# A helical minibinder on a Streptomyces TetR/AcrR regulator

The surface covered by the binder was a largely nonpolar face formed by helices and a neighboring loop, with charged side chains around its edges. It belonged to a TetR/AcrR family transcriptional regulator from Streptomyces, and the binder was a 70-residue miniprotein with four helices.

Target sequence: MLAADPAASIASIAAEAGVDRRTVYRRFASREELLAAIHLSRLEAIENAIEDARLREAPVAVALHRYVENIITVNRTWPVDLTRMLADDAVRERRDRSVQEVDTFLHRATDEGLLRPDQP

Starting binder: MEDALKYYARFLELKEKGNPEEAAKKVIKEYAKEDGMDEEEVAKIIKEAYKEFSSSKNFNKFFKLLKELI

In silico complex, binder last:
Amino acid sequence: MLAADPAASIASIAAEAGVDRRTVYRRFASREELLAAIHLSRLEAIENAIEDARLREAPVAVALHRYVENIITVNRTWPVDLTRMLADDAVRERRDRSVQEVDTFLHRATDEGLLRPDQP
Amino acid sequence: MEDALKYYARFLELKEKGNPEEAAKKVIKEYAKEDGMDEEEVAKIIKEAYKEFSSSKNFNKFFKLLKELI
């Protein structure tokens, strides 16, 4: 992502998202507005991917694999600069809730024996 | 690194249903086909992931990487 030139950055952002530049130009007045929309879309995709993994309902081994597969797909669909995305406090707080949900699941998976060290 | 996490998570799931050797063979076949990779390449990635993520020294590394995905 080319962060130094705002005008060139709109074209670069559209290219990374796989969207035609004319469509972007018509819909968004600024680089910041476009980035905000992209960041929100990624947040929603992350939240949906976590919900789909069924972290609380499925067996931990199934949920873990589903989580990893789903998030990898999101990351390939929505490549973003995380430092820039997380600079927005509301975005960061929302993402941190998802991180906390995953952390709680990982501790449960450890307690249930899936993620124990020294497994032959 | 994403491939290592994906393959290891699948290995853990399949190991629950059988034994580690059968699980590793299944992961290798599945992802070599899905990802268009040689089975030998997938086997290297799983072997390195197992060494990296199953040892007590590096166990927290797996947790950290799983959270850093998002």
């Amino acid at each position: 992502m080319l962060a130094a030139d705002p005008a060139a950055s709109i074209a670069s952002i559209a290219a990374e998202a796989g969207v035609d530049r004319r469509t972007v130009y018509r819909r968004f007045a600024s680089r910041e507005e476009l980035l905000a929309a992209i960041h929100l879309s990624r947040l929603e995709a992350i939240e949906n991917a976590i919900e789909d993994a069924r972290l609380r309902e499925a067996p931990v081994a199934v949920a873990l694999h589903r989580y990893v597969e789903n998030i990898i797909t999101v990351n390939r669909t929505w490549p973003v600069d995380l430092t820039r995305m997380l600079a927005d406090d509301a975005v960061r707080e929302r993402r941190d809730r998802s991180v906390q949900e995953v952390d709680t699941f990982l501790h449960r998976a450890t307690d249930e024996g899936l993620l124990r060290p020294d497994q032959p | 690194m994403e491939d290592a996490l994906k393959y290891y998570a699948r290995f853990l799931e399949l190991k629950e249903k059988g034994n580690p050797e059968e699980a590793a063979k299944k992961v290798i076949k599945e992802y070599a086909k899905e990802d268009g990779m040689d089975e030998e390449e997938v086997a290297k990635i799983i072997k390195e992931a197992y060494k990296e993520f199953s040892s007590s020294k590096n166990f927290n590394k797996f947790f950290k990487l799983l959270k850093e995905l998002i």

Binder helix 1 ran along the target from Arg76 and Ile72, past Glu69 and His65, to Ala61. Helix 2 approached the target's His65 and Glu69, while helix 4 and the final residue reached from its Pro117 and Leu115 across Leu106 to Tyr67 and Ile71.

Binding was never measured, and every structure and outcome here came from computational prediction. Each mutant was compared with the template, meaning the best design up to that point.

## Helices 1 and 4 on the nonpolar face

E2S produced no change in predicted binding to the target. Binder Glu2 had rested against the target's Ile72, and the much shorter serine did too, so this contact apparently needed neither length nor charge. The starting design remained the template.

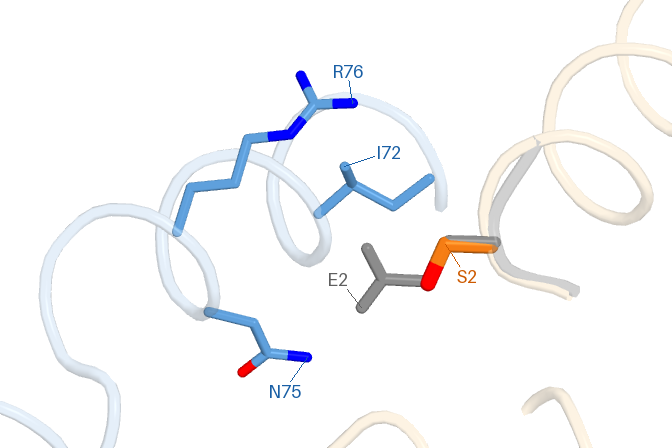
E2S near target Ile72, Asn75 and Arg76, with the old side chain in gray, the new one in orange and target residues in blue. Dashes in these pictures mark polar contacts in a single prediction; the text counts only contacts that most of the models share.

The outcome of E2L+L69N was a loss of predicted binding. Binder Leu2 kept the contact with target Ile72 and added Asn75. At the end of helix 4, Asn69 retained the backbone hydrogen bond to target Asn75 but lost the leucine's packing on Ile71, and binder Leu66 shifted from target Leu64 toward Tyr67. Putting a polar amide on a nonpolar patch was a plausible cost, although neither substitution was tested alone. The pair was dropped.

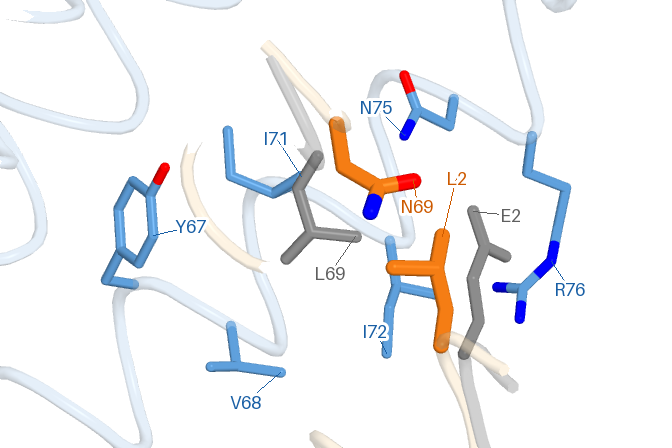
E2L+L69N with target Tyr67, Val68, Ile71, Ile72, Asn75 and Arg76.

With L66Y, predicted binding went down sharply. Binder Leu66 had sat against the target's Leu64 and Leu106, with a backbone hydrogen bond to Tyr67. The mutant could not be placed on the target with confidence, so its contacts were unknown. A rigid aromatic ring was probably too bulky for this site, and leucine stayed.

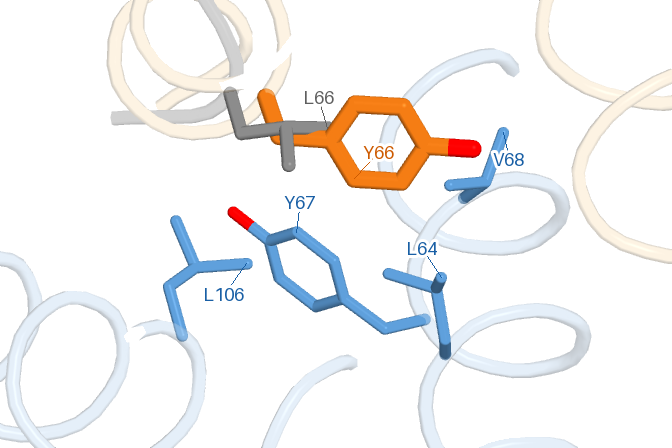
L66Y among target Leu64, Tyr67, Val68 and Leu106.

When F62L was introduced into the template, modelled binding held steady. Binder Phe62 had packed against target Leu115, which the smaller leucine only grazed, while binder Leu69 picked up target Val68. The full ring seemed dispensable, but removing it offered no advantage and it was kept.

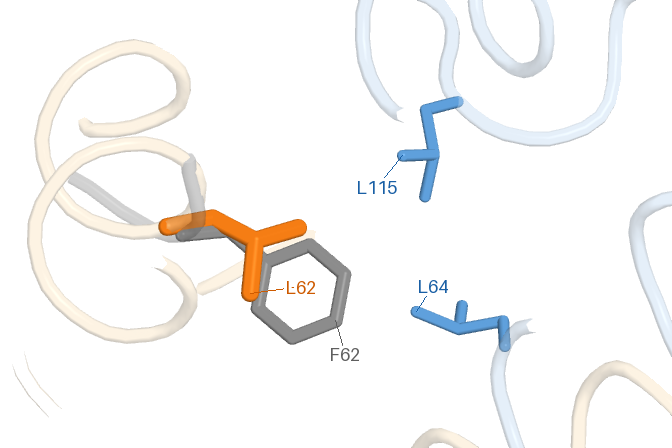
F62L beside target Leu64 and Leu115.

The A9Q mutant was predicted to lose much of its affinity and was discarded. Binder Ala9 had fitted its methyl group against the target's Leu64, His65 and Val68. No reliable arrangement of the complex emerged with glutamine. The likely reason was lack of room, since a long polar side chain at such a close approach would hold the helices apart.

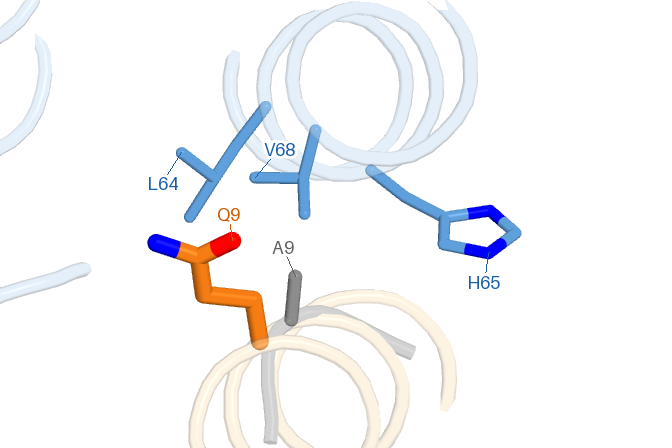
A9Q laid onto the template's pose, with target Leu64, His65 and Val68.

Carrying L5I, the binder was expected to attach about as firmly as before. Binder Leu5 had only brushed target Val68, and isoleucine packed against it properly. Elsewhere, binder Tyr31 gained packing on target Glu69 and Ala9 lost it on target His65. These small rearrangements may have cancelled out, and the template was unchanged.

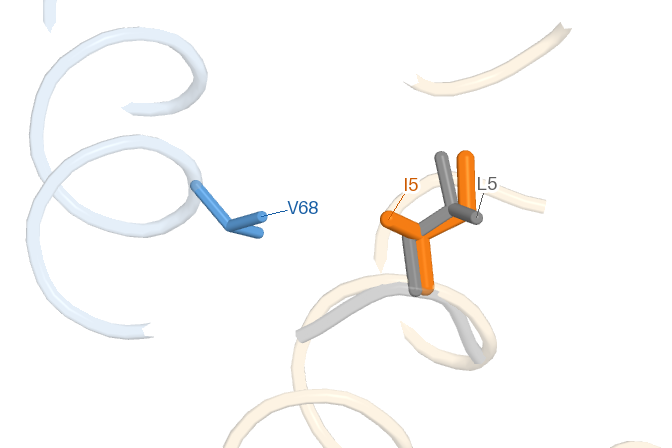
L5I next to target Val68.

## The charged edge and helix 2

D3N+E34K produced tighter predicted binding. Binder Glu34 had placed a negative charge close to the target's Glu69, and lysine turned that pairing into a salt bridge. Binder Tyr31 also settled against the same glutamate. Meanwhile, binder Asn3 gave up the aspartate's salt bridge to target Arg76 and hardly reached it. Replacing repulsion with attraction was the most natural explanation, but the substitutions came together and neither could be credited alone. This mutant became the template.

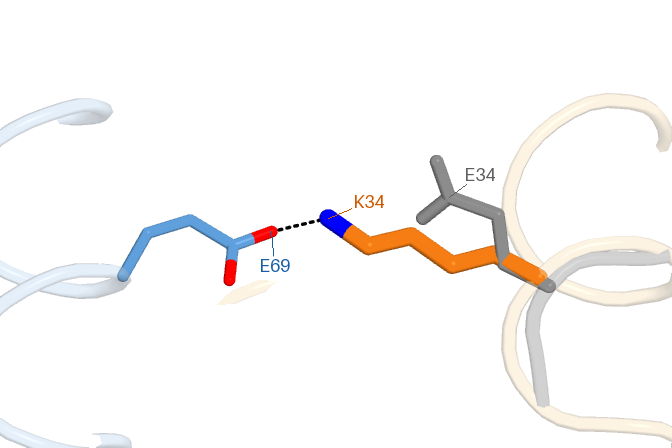
E34K opposite target Glu69.

The outcome of E2Q was no real change in computed binding. Glutamine lay on target Ile72 as binder Glu2 had. Like serine earlier, it suggested that the charge here mattered little, and it was not carried forward.

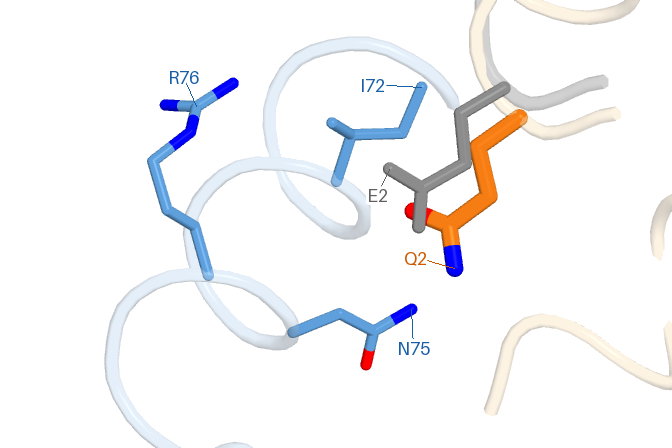
E2Q near target Ile72, Asn75 and Arg76.

With P20S, predicted binding fell steeply. Neither proline nor serine at this position in binder helix 2 made lasting contact with the target. Farther along the helix, however, Lys34 lost its salt bridge and Tyr31 its packing, both with target Glu69. Binder Ala9 also lost target His65, while Glu16 gained Ala61. Proline restricts the backbone and often suits the start of a helix, so it may have held helix 2 in position. It was retained.

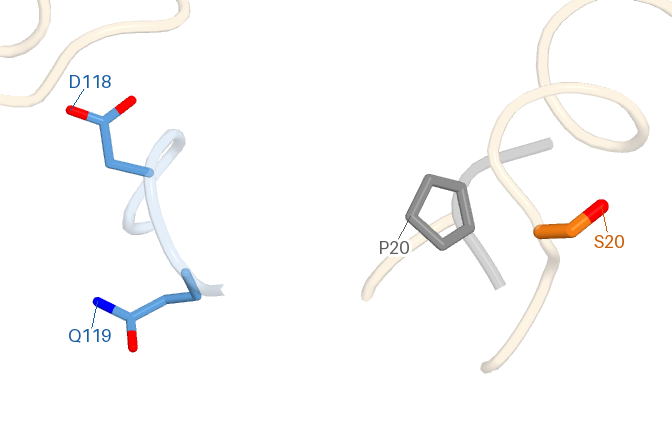
P20S with target Asp118 and Gln119.

When E2S+N58E was introduced, predicted binding stayed level. Binder Ser2 again preserved the contact with target Ile72, and position 58 in helix 4 had no steady partner as either asparagine or glutamate. Binder Glu16 packed more closely on target Ala61, to no evident benefit, and the template stood.

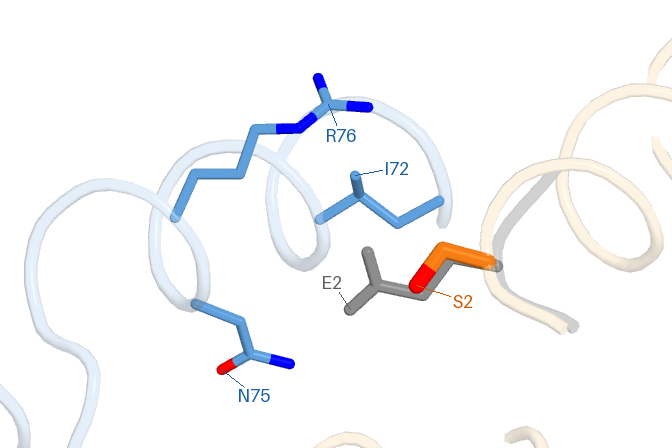
E2S near target Ile72, Asn75 and Arg76.

## The middle of helix 1 and the end of helix 4

The L12S mutant suffered a large loss of predicted affinity. Binder Leu12 had made only glancing contact with target Leu64, Leu114 and Leu115, and serine just reached Leu114. Binder Ala9 lost its packing on target His65, and Leu66 lost target Leu64. The direct contacts seemed too light to account for so large an effect. Leucine probably filled nonpolar space that supported its neighbors, and it stayed in the template.

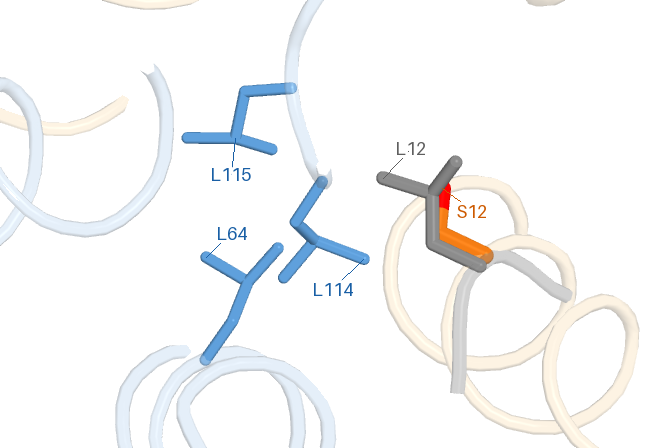
L12S facing target Leu64, Leu114 and Leu115.

Carrying E13V, the binder was predicted to attach less firmly. Binder Glu13 had lain across target Ala61 and Val62 and hydrogen-bonded to His65, whereas valine kept only Ala61. Binder Tyr31 lost its own hydrogen bond to that histidine, and Ala9 slipped off target His65 and Val68. New contacts from binder Asn3 to target Arg76 and from Lys6 to target Val68 did not compensate. The site appeared to need reach and a polar tip, both of which valine lacks, so glutamate was kept.

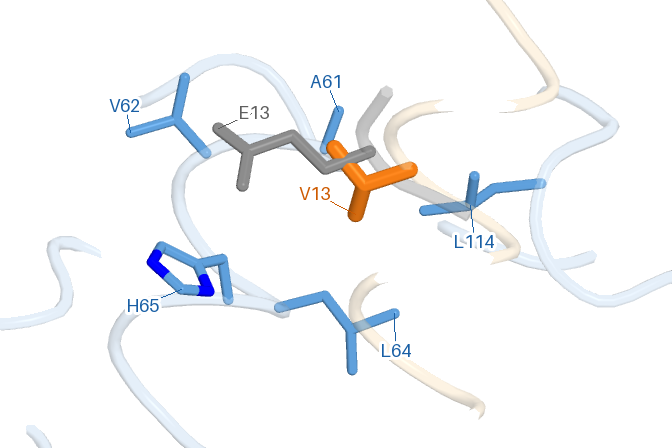
E13V with target Ala61, Val62, Leu64, His65 and Leu114.

F11W+E68M left modelled binding essentially unaltered. Neither original binder residue had engaged the target consistently. Trp11 now skimmed target Gln119, and Met68 skimmed target Leu82 and Arg95. The added nonpolar surface probably lay too far out to be usefully buried, and the pair was set aside.

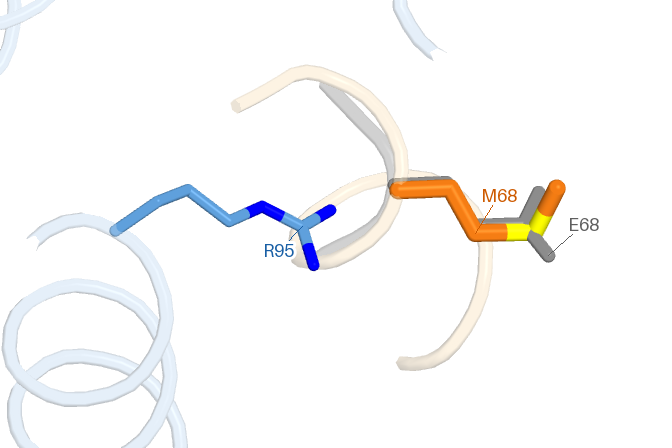
E68M near target Arg95.

The outcome of L5I+L66F was a large loss of predicted binding. Binder Ile5 again packed on target Val68. Phe66 kept the leucine's contacts and added Val68, but binder Phe63 left target Leu115 for His107, and Leu12 moved against target Leu114. L5I alone had been neutral on the earlier template, which pointed to L66F. As with tyrosine, an aromatic ring probably crowded the site, even though it touched more of the target. The mutant was not kept.

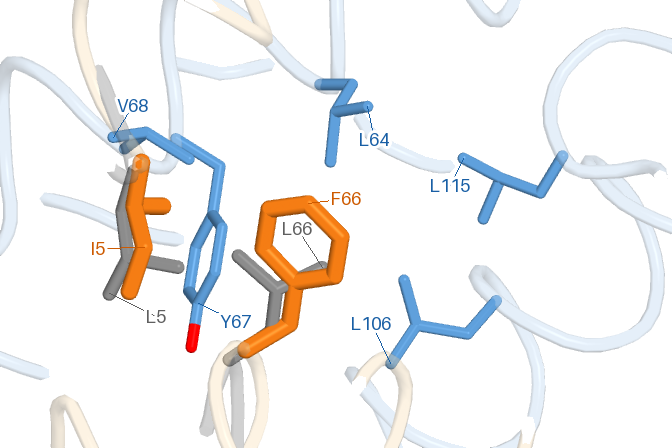
L5I+L66F with target Leu64, Tyr67, Val68, Leu106 and Leu115.

## The ends of helix 1 and the start of helix 4

With K6R, predicted binding went up. Binder Lys6 had packed on target Glu69 and Ile72 without forming a salt bridge. Arginine kept that packing and paired with Glu69, and binder Asn3 gained a hydrogen bond to target Arg76. Both the old and new side chains put positive charge near that target arginine, so the gain probably reflected the longer reach and broader hydrogen-bonding tip of Arg6. This mutant became the template.

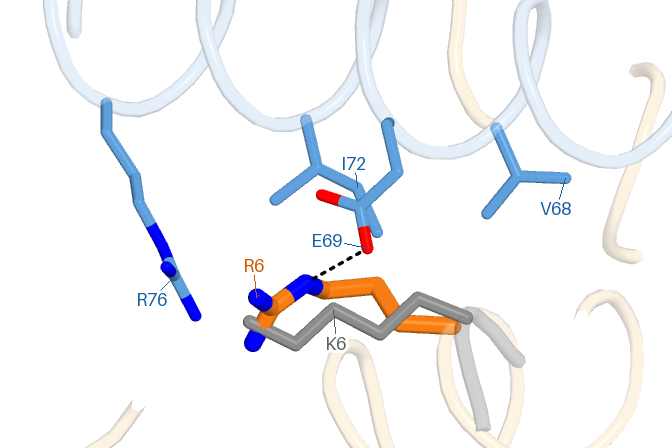
K6R with target Val68, Glu69, Ile72 and Arg76.

When E16Q+S56E was introduced, computed binding held steady. Binder position 16 only grazed target Ala61 before and after, and Glu56 rested on target Pro117 just as serine had. Both sites appeared tolerant of these polar exchanges, and neither substitution was adopted.

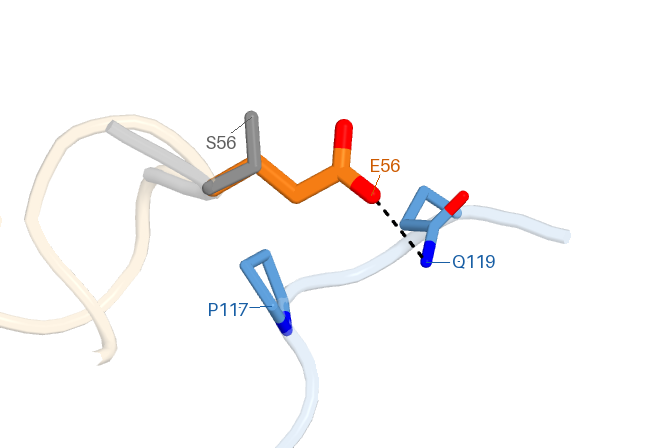
S56E beside target Pro117 and Gln119.

The E16Q mutant, without the second substitution, was predicted to keep the template's affinity. This time binder Gln16 packed on target Ala61 and Leu114, where glutamate had made only faint contact with Ala61. The contacts did not explain why closer packing brought no gain, and the template stayed as it was.

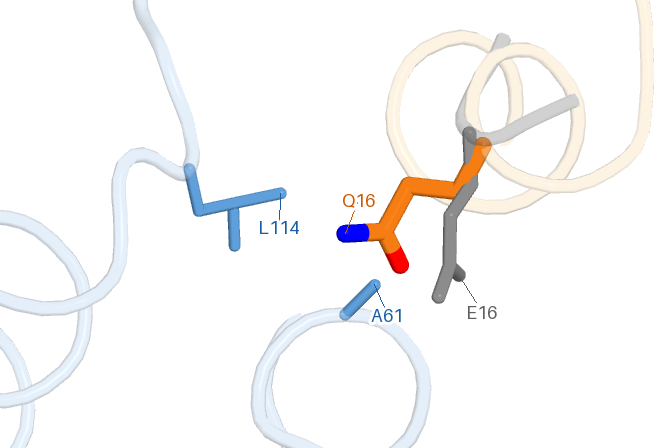
E16Q with target Ala61 and Leu114.

Carrying K57R, the binder was expected to hold the target about equally well. Neither lysine nor arginine at this helix 4 position found a steady partner, although binder Leu69 gained packing on target Ile72. The exchange that had helped at position 6 had no target carboxylate to pair with here, and lysine was retained.

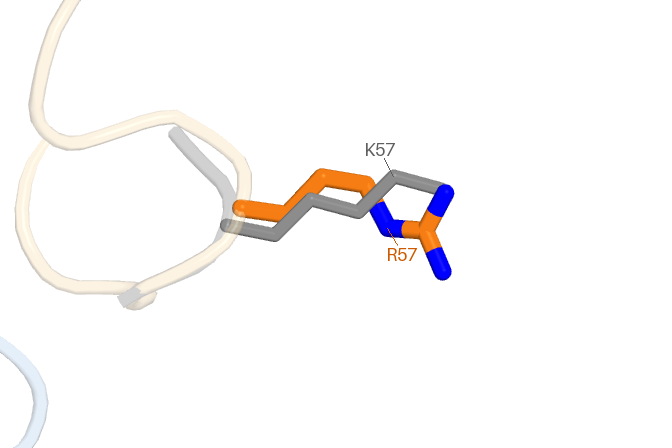
K57R, with no target residue close enough to be drawn.

E16D produced no appreciable change in predicted binding. The shorter aspartate touched target Ala61 as lightly as binder Glu16 had. Together with the glutamine mutants, this suggested that neither charge nor exact length mattered much there, and glutamate was left in place.

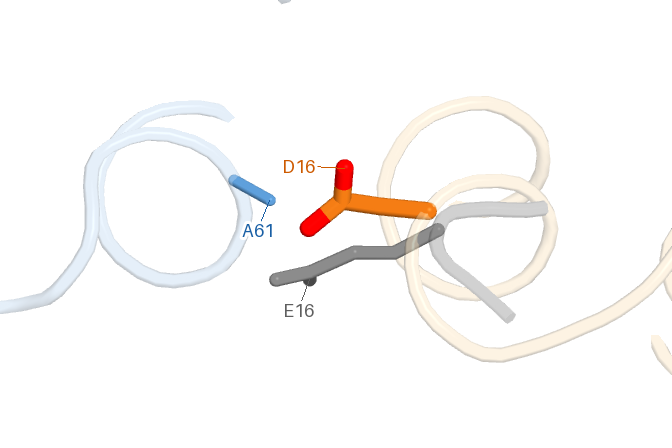
E16D next to target Ala61.

## The whole interface

The best design carried D3N+E34K+K6R and was predicted to bind far better than the starting binder, with a confidently modelled interface.

Final binder: MENALRYYARFLELKEKGNPEEAAKKVIKEYAKKDGMDEEEVAKIIKEAYKEFSSSKNFNKFFKLLKELI

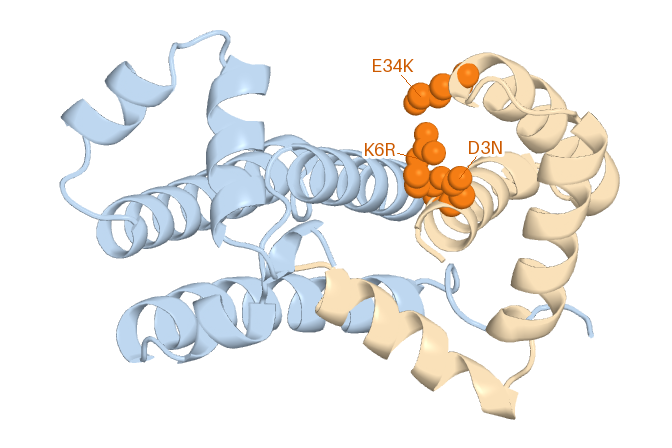
The final complex, with the target in pale blue, the binder in pale orange and the side chains that differ from the start as orange spheres.

On the polar side, the predictions favored positive charge around the target's Glu69, supplied by binder Arg6 and Lys34, with Tyr31 hydrogen-bonding to both Glu69 and His65. The target's His65 was also best met by a long polar side chain, binder Glu13.

On the nonpolar face, they favored a close fit over added bulk, with a small alanine at binder position 9 and leucines at 12 and 66. Binder Leu69 on target Ile71 seemed worth keeping, though it was never changed alone. Binder Phe59, Phe63, Lys67 and Ile70 completed the interface, packing on the target or, for Lys67, also pairing with its Asp103, but their requirements went untested. Binder positions 2, 5, 11, 16, 56 to 58, 62 and 68 tolerated the substitutions tried without a predicted gain.

The predictions argued against aromatic rings at binder position 66, a long side chain at 9, a small polar one at 12 and a short nonpolar one at 13, and probably against an acid facing the target's Glu69. They also favored preserving binder Pro20, which made no steady contact with the target but appeared to position residues that did.